# Binding a MarR-Family Regulator: Worked Problems in Interface Chemistry

The target is a DNA-binding MarR family transcriptional regulator from *Rhodothalassium salexigens*; the binder is a 75-residue minibinder. Every structure and outcome here is computed, not measured: plausible, but unconfirmed.

Target sequence: MAIDSPFGGRPRPAHASLFLRDDALRRGSAGVIDAARLILADMDAVLDAEGLNRSHRDVLALIAADPGLSMGALQARLPLSKQNVHRLTATLLERELIRQEAGRDDRRRRLFYLTEAGEALDRRLFDAVRGRVKQAYRQAGPEAVNGFWLVVEALAAGGR

Starting binder sequence: SLSSMFSYFSSQYEKIMKIEDDEELDRAFESFSKLYSKVTSAVDEYDDEDDDEVLFGLLDIATQFADVKEKLRNQ

The predicted pose of the binder on its target:
Amino acid sequence: MAIDSPFGGRPRPAHASLFLRDDALRRGSAGVIDAARLILADMDAVLDAEGLNRSHRDVLALIAADPGLSMGALQARLPLSKQNVHRLTATLLERELIRQEAGRDDRRRRLFYLTEAGEALDRRLFDAVRGRVKQAYRQAGPEAVNGFWLVVEALAAGGR
Amino acid sequence: SLSSMFSYFSSQYEKIMKIEDDEELDRAFESFSKLYSKVTSAVDEYDDEDDDEVLFGLLDIATQFADVKEKLRNQ
């Protein structure tokens, strides 16, 4: 029993590393996947009304976060073929949700920006998920939300 | 060839953007829409996935098609 004291004893590293055990890692990774699935589903009605799919949403969101994003940067951030990324981007251009400009130093390089309509769609997509995220943040509290941001950023490292 | 198709698409785009008569514009748009579908289908069947000229051509005709649709909305 003395060995189990939280204040005494040298061998406490197992307690200190419980968040790195397989069950904790499985819980966290599965939870992120399940939460993402629900958040994406919240946007489906908005996307369907626009005749768009989740891959179009992914392109739109990347451009919204990074105005002037190049085609090469889009391709690097999406697990899709070069042809598929171009096809998704062409649909957004044709729908006037984004616009393209030639690169300053290389006219063949294309830089993408949201149009006014693209910004409105981005807002509608966020509005579709706002309630779920807000309620989750209220239930968890500010310390948990800050920890959540740190974990999400760490998971995304090298992917942004 | 796809290069010829892109060139033809751009020439038809230039012509349709100059049309002032509403009935003529509607007829031209029907043909132009079919042309857009034909060119995009040809791009989908093209076997060189890394041909930048073809891929950027796709982006350019998408932008041109959007311009024509805006013109129709303004008639």

The site poses a mixed chemical problem. The target offers positive charge at K82, R87 and R110, with H86 nearby, and a greasy patch around M71, A90, L93 and F112. Negative E94 and E96 lie close by, as do polar Q83 and Q100. A binder must therefore match charge, polarity and greasiness within one small surface. Each round below tests substitutions in the current lead, which at first is the starting design.

## 1. D44F/L55R/F65Y

Problem: Binder residue D44 sits in helix 2, L55 and F65 in helix 3. What happens when all three change at once?

Solution: The modelled interface deteriorates severely, and the current lead stays. In the lead, D44 forms a salt bridge with target R87, L55 packs against K82, Q83 and H86, and F65 packs against E94. The variant has no reliable predicted placement, so its new contacts cannot be read. Losing the negative charge facing R87 may contribute, but the three effects cannot be separated.

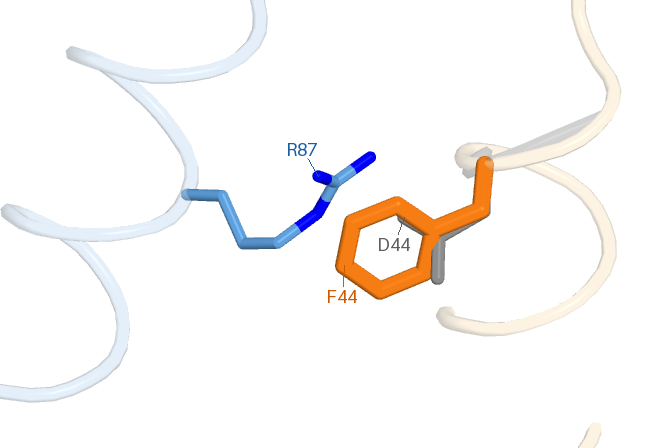
Close-up of D44F laid onto the earlier design's pose, with the old side chain in gray, the new one in orange and target residue R87 in blue. Throughout, dashed lines are the polar contacts of just the one model drawn; the text counts only contacts that most of the models share.

## 2. L55N

Problem: Position 55, in helix 3, now changes alone, from greasy leucine to polar asparagine. Is the substitution helpful?

Solution: Yes, it is predicted to bind better, and N55 joins the current lead. L55 touches K82, Q83 and H86; N55 keeps only H86, and D60 loses its hydrogen bond to Q100. Fewer contacts do not explain a gain. Perhaps a polar side chain simply suits these polar and charged neighbours better.

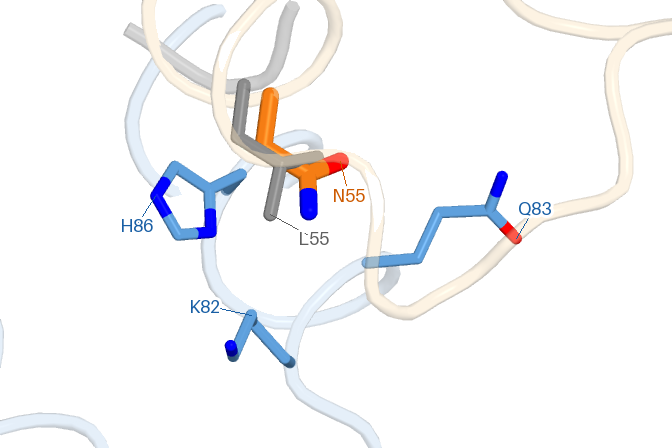
Close-up of L55N with target residues K82, Q83 and H86.

## 3. L59T/A66L/R73N

Problem: All three positions lie in helix 3. One side chain shrinks, one grows and one loses its charge. How does the interface respond?

Solution: This is a far poorer predicted binder, so nothing is carried forward. L59 packs among M71, H86, T89, A90 and L93, and its backbone hydrogen-bonds to Q100. A66 rests against E94 and E96, while R73 forms a salt bridge with E96. No dependable pose emerges for the variant. Threonine is smaller and less greasy than leucine, a likely handicap in that pocket, but the round cannot single it out.

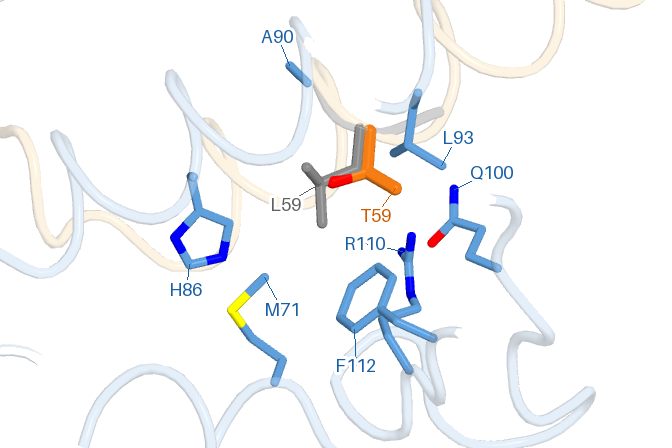
Close-up of L59T laid onto the earlier design's pose, with target residues including M71, H86, L93 and R110.

## 4. D44W/G57A/L58M

Problem: Helix 2 receives a large aromatic residue at 44, while helix 3 takes modest changes at 57 and 58. Does the combination pay?

Solution: Predicted affinity is lower, and the current lead is unchanged. W44 keeps the backbone hydrogen bond to R87 and packs against that residue, but D44's salt bridge is gone. M58 still packs on A90 yet loses L58's contact with R87; position 57 has no lasting contact either way. The missing charge pair is a plausible cost, though the substitutions are not tested apart.

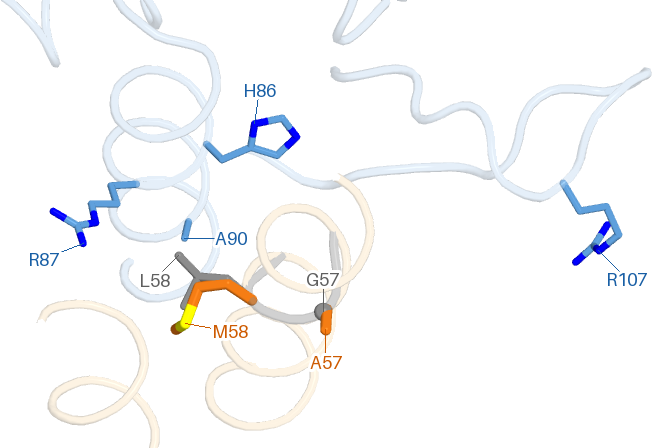
Close-up of G57A and L58M with target residues H86, R87, A90 and R107.

## 5. R73E

Problem: R73, in helix 3, swaps its positive charge for a negative one. What is the consequence?

Solution: The substitution is predicted to be severely damaging, and R73 stays. R73 forms a salt bridge with target E96; E73 places a second negative charge near it. Attraction giving way to repulsion is the likely reason.

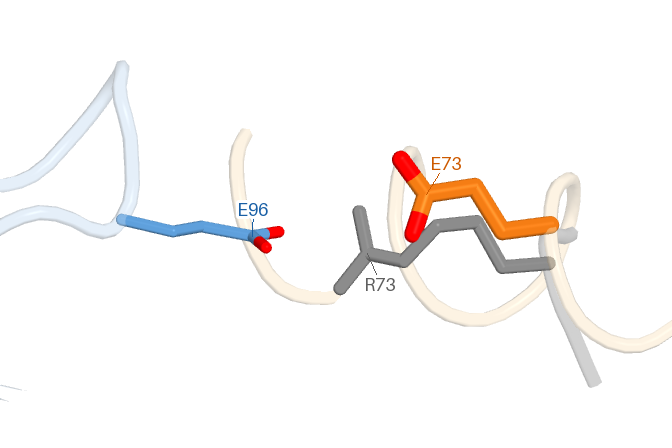
Close-up of R73E with target residue E96.

## 6. E70H

Problem: Elsewhere in helix 3, E70 gives up its acid for histidine. Does this help or hurt?

Solution: It is predicted to be advantageous, and H70 enters the current lead. E70 sits close to E96, like charge beside like charge, whereas H70 makes only marginal contact with that residue. The benefit probably comes from removing repulsion rather than from gaining a new partner.

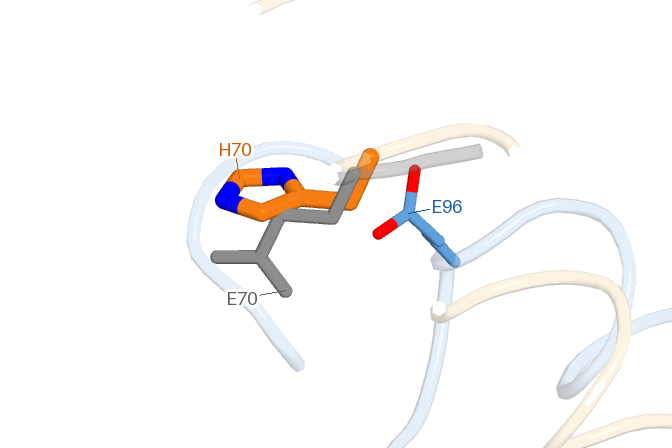
Close-up of E70H with target residue E96.

## 7. V43E/D44N/F56E

Problem: In helix 2, an acid appears at 43 as one disappears at 44; in helix 3, aromatic F56 becomes glutamate. What is the net effect?

Solution: The modelled interface improves, and all three substitutions are carried forward. E43 keeps V43's backbone hydrogen bond to R87 and adds packing and a salt bridge, while N44 retains only D44's backbone hydrogen bond. F56 packs on M71 and R110; E56 instead forms a salt bridge and a backbone hydrogen bond with R110, plus a hydrogen bond to H86. L59 gains contact with M71 and R110 but loses its backbone bond to Q100, and Y46's backbone gains one to R87. More acid facing the two arginines fits the gain, but credit belongs to the trio.

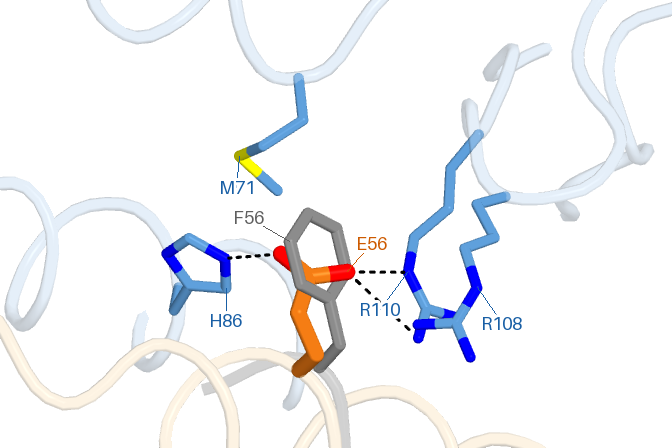
Close-up of F56E with target residues M71, H86, R108 and R110.

## 8. F65Q

Problem: F65, in helix 3, loses its aromatic ring to a polar amide. Can the interface absorb that?

Solution: No, it is predicted to bind far worse, and F65 stays. Q65 still packs on E94, so the local contact alone does not explain the drop. Elsewhere, Y36 loses E94, and E43 loses its packing and backbone hydrogen bond with R87, though N55 gains Q83. Perhaps the bulky, greasy ring helps hold the surrounding arrangement.

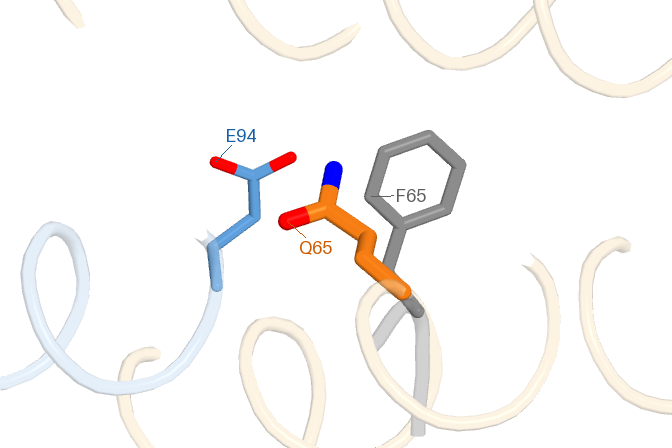
Close-up of F65Q with target residue E94.

## 9. N44E

Problem: The current lead has N44 in helix 2. Does restoring an acid there matter?

Solution: Predicted affinity is essentially unchanged, and N44 is kept. Both residues make the same backbone hydrogen bond to R87, and E44 adds no salt bridge. With E43 already paired to R87, a second acid may be redundant.

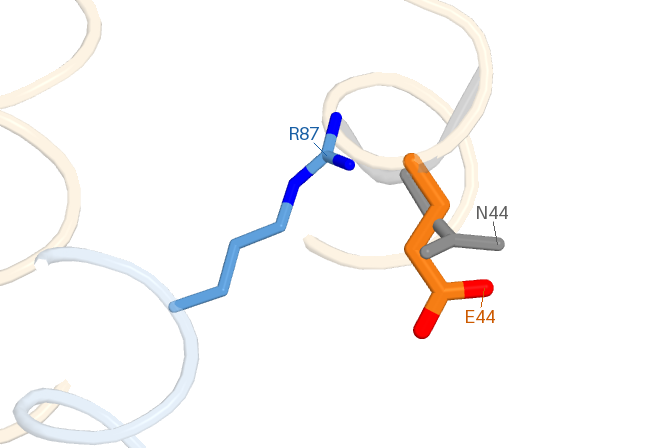
Close-up of N44E with target residue R87.

## 10. E49R

Problem: Loop residue E49 reverses its charge. How much does the site care?

Solution: Very little: the substitution is predicted to be tolerated, with no gain to carry forward. Both E49 and R49 pack against Q83. Since that side chain is neutral, the sign of the charge probably matters little.

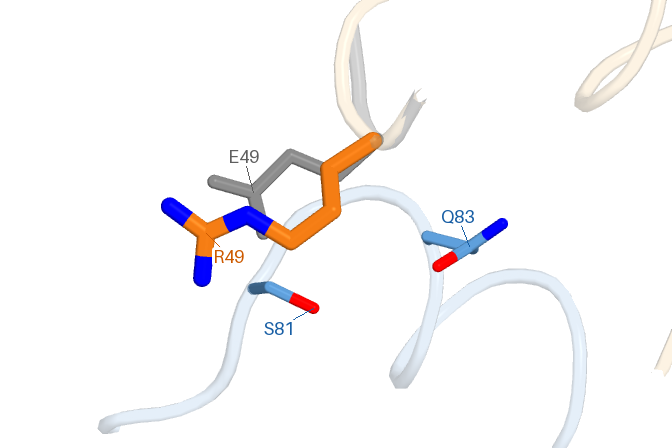
Close-up of E49R with target residues S81 and Q83.

## 11. E56W/A62R/A66P

Problem: Three helix 3 positions change: an acid becomes aromatic, and two alanines become arginine and proline. What follows?

Solution: The interface is predicted to deteriorate greatly, and the current lead stands. E56 binds R110 and H86, A62 packs on A90 and E94, and A66 touches E94 and E96. The variant's pose is too uncertain to show replacements. Losing the acid that faces R110 may hurt, but the trio hides each share.

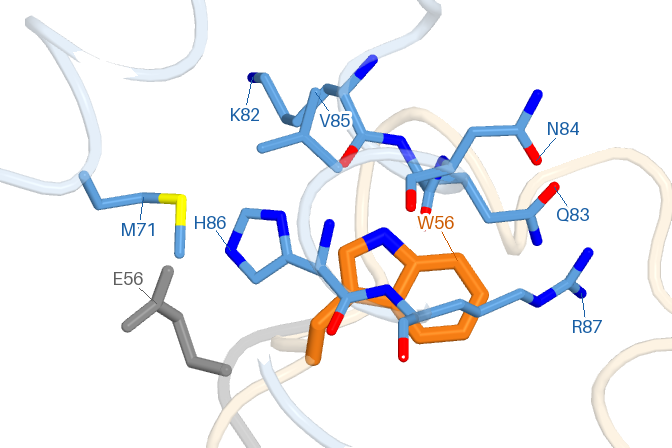
Close-up of E56W laid onto the earlier design's pose, with target residues including M71, K82, H86 and R87.

## 12. Y36E

Problem: Y36, in helix 2, exchanges an aromatic ring for a negative charge. With what result?

Solution: It is a much poorer predicted binder, and Y36 remains. Y36 packs on E94, whereas the variant finds no trustworthy placement. An acid introduced near acidic E94 would be expected to repel it.

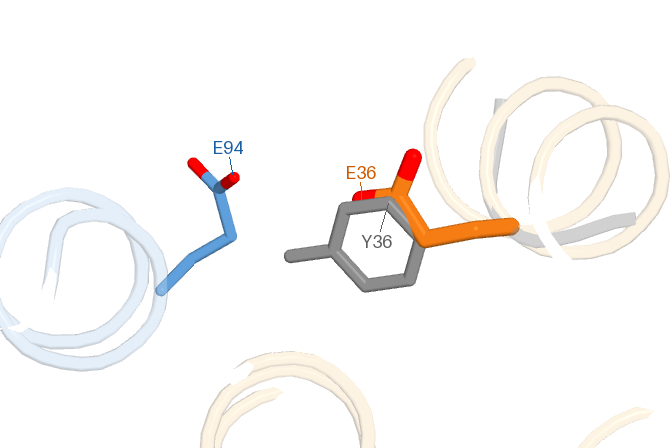
Close-up of Y36E laid onto the earlier design's pose, with target residue E94.

## 13. D48N

Problem: Loop residue D48 becomes its neutral, similarly sized counterpart. Does the loop notice?

Solution: The contacts change, but predicted affinity holds level, and D48 is kept. D48 only grazes Q83; N48 makes a backbone hydrogen bond to it. E49 trades its packing on Q83 for a backbone hydrogen bond there, and newly packs on K82 and hydrogen-bonds to its backbone. Meanwhile N44 loses its backbone bond to R87, and Y46 its one to Q83. Gains and losses appear to offset each other.

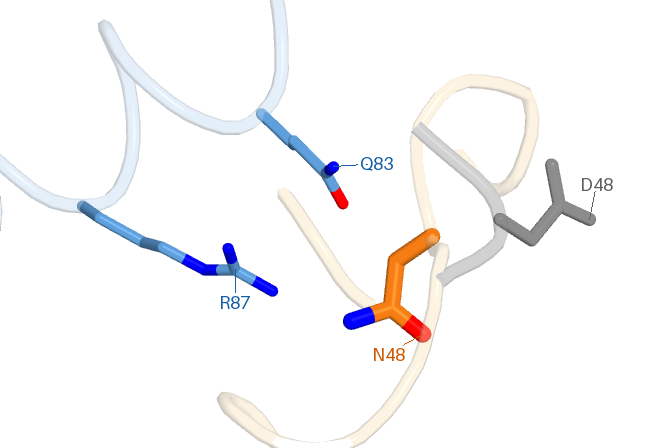
Close-up of D48N with target residues Q83 and R87.

## 14. D60F/F65L/A66G

Problem: In helix 3, an acid becomes aromatic, an aromatic becomes aliphatic, and an alanine is trimmed to glycine. Can the helix still bind?

Solution: Predicted affinity is far lower, so the current lead persists. D60 forms a salt bridge with R110, F65 packs on E94, and A66 rests on E94 and E96. The model settles on no secure pose for the variant. Removing D60's charge may matter, but this round cannot isolate it.

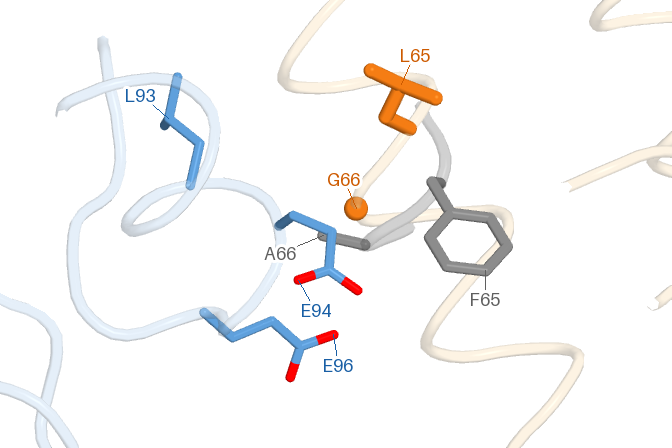
Close-up of F65L and A66G with target residues L93, E94 and E96.

## 15. D48E

Problem: At loop position 48, the acid stays but its side chain lengthens. Is there an effect?

Solution: None worth noting; the interface is predicted to be as good as before, and D48 stays. Both acids skim Q83 without firm contact. Similar chemistry in a weakly engaged spot plausibly leaves binding alone.

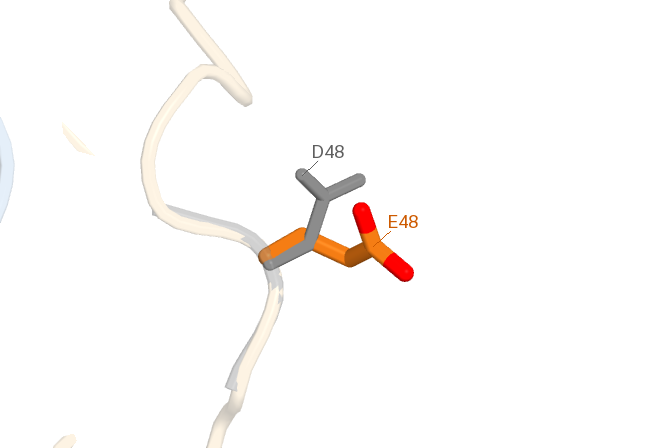
Close-up of D48E, with no target residue close enough to be drawn.

## 16. D52R

Problem: D52, in helix 3, reverses its charge. What does the model expect?

Solution: It expects far worse binding, and D52 is retained. D52 forms a salt bridge with K82; R52 has no stable partner. The whole pose shifts, and A62 loses E94. Positive charge facing positive K82 is the probable culprit.

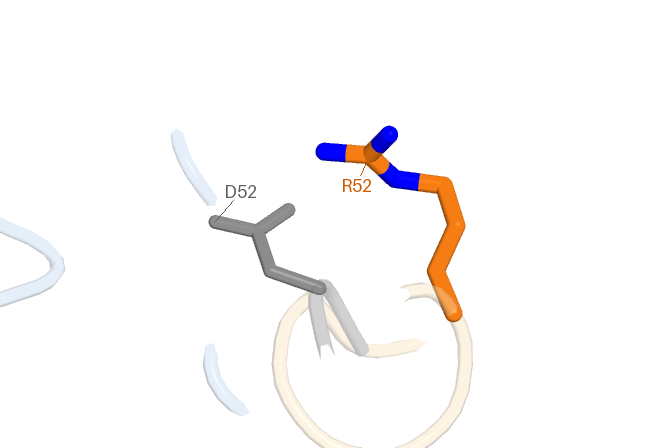
Close-up of D52R with the old binder laid onto the new pose and no target residue close enough to be drawn.

## 17. D60W

Problem: D60, in helix 3, now changes alone, from a compact acid to a large aromatic. Does it suit the site?

Solution: It is predicted to bind worse, and D60 stays. D60's salt bridge with R110 disappears, and W60 scarcely reaches that arginine. Tryptophan's bulk seems a poor substitute for negative charge here.

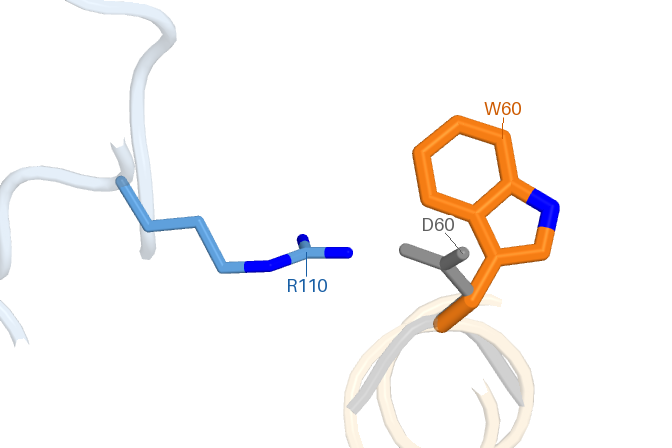
Close-up of D60W with target residue R110.

## The resulting design

The best design carries V43E, D44N, L55N, F56E and E70H, and is predicted to bind far better than the starting binder.

Final binder sequence: SLSSMFSYFSSQYEKIMKIEDDEELDRAFESFSKLYSKVTSAENEYDDEDDDEVNEGLLDIATQFADVKHKLRNQ

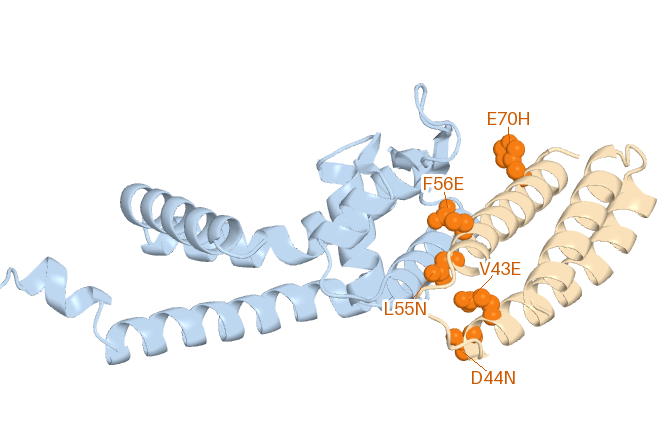
The whole final complex, with the target in pale blue, the binder in pale orange and the side chains that differ from the start as orange spheres.

## What this target wants from a binder

The predictions favor acids facing the target's basic residues: D52 toward K82, D60 toward R110, and, with less certainty because they arrive together, E43 toward R87 and E56 toward R110. Near E94 and E96 the rule reverses. R73 should stay positive, while position 70 does better without its acid. Y36 and F65 should stay aromatic, since Y36E and F65Q each fail alone.

L59 fills the greasy pocket, and A62 and A66 fit as small residues, but their replacements fail only in combinations, so these lessons are tentative. Position 55 favors polar asparagine over leucine. Positions 48 and 49 are forgiving, as is 44 once E43 is present. Above all, avoid placing like charges together: E73 beside E96 and R52 opposite K82 are among the clearest predicted failures.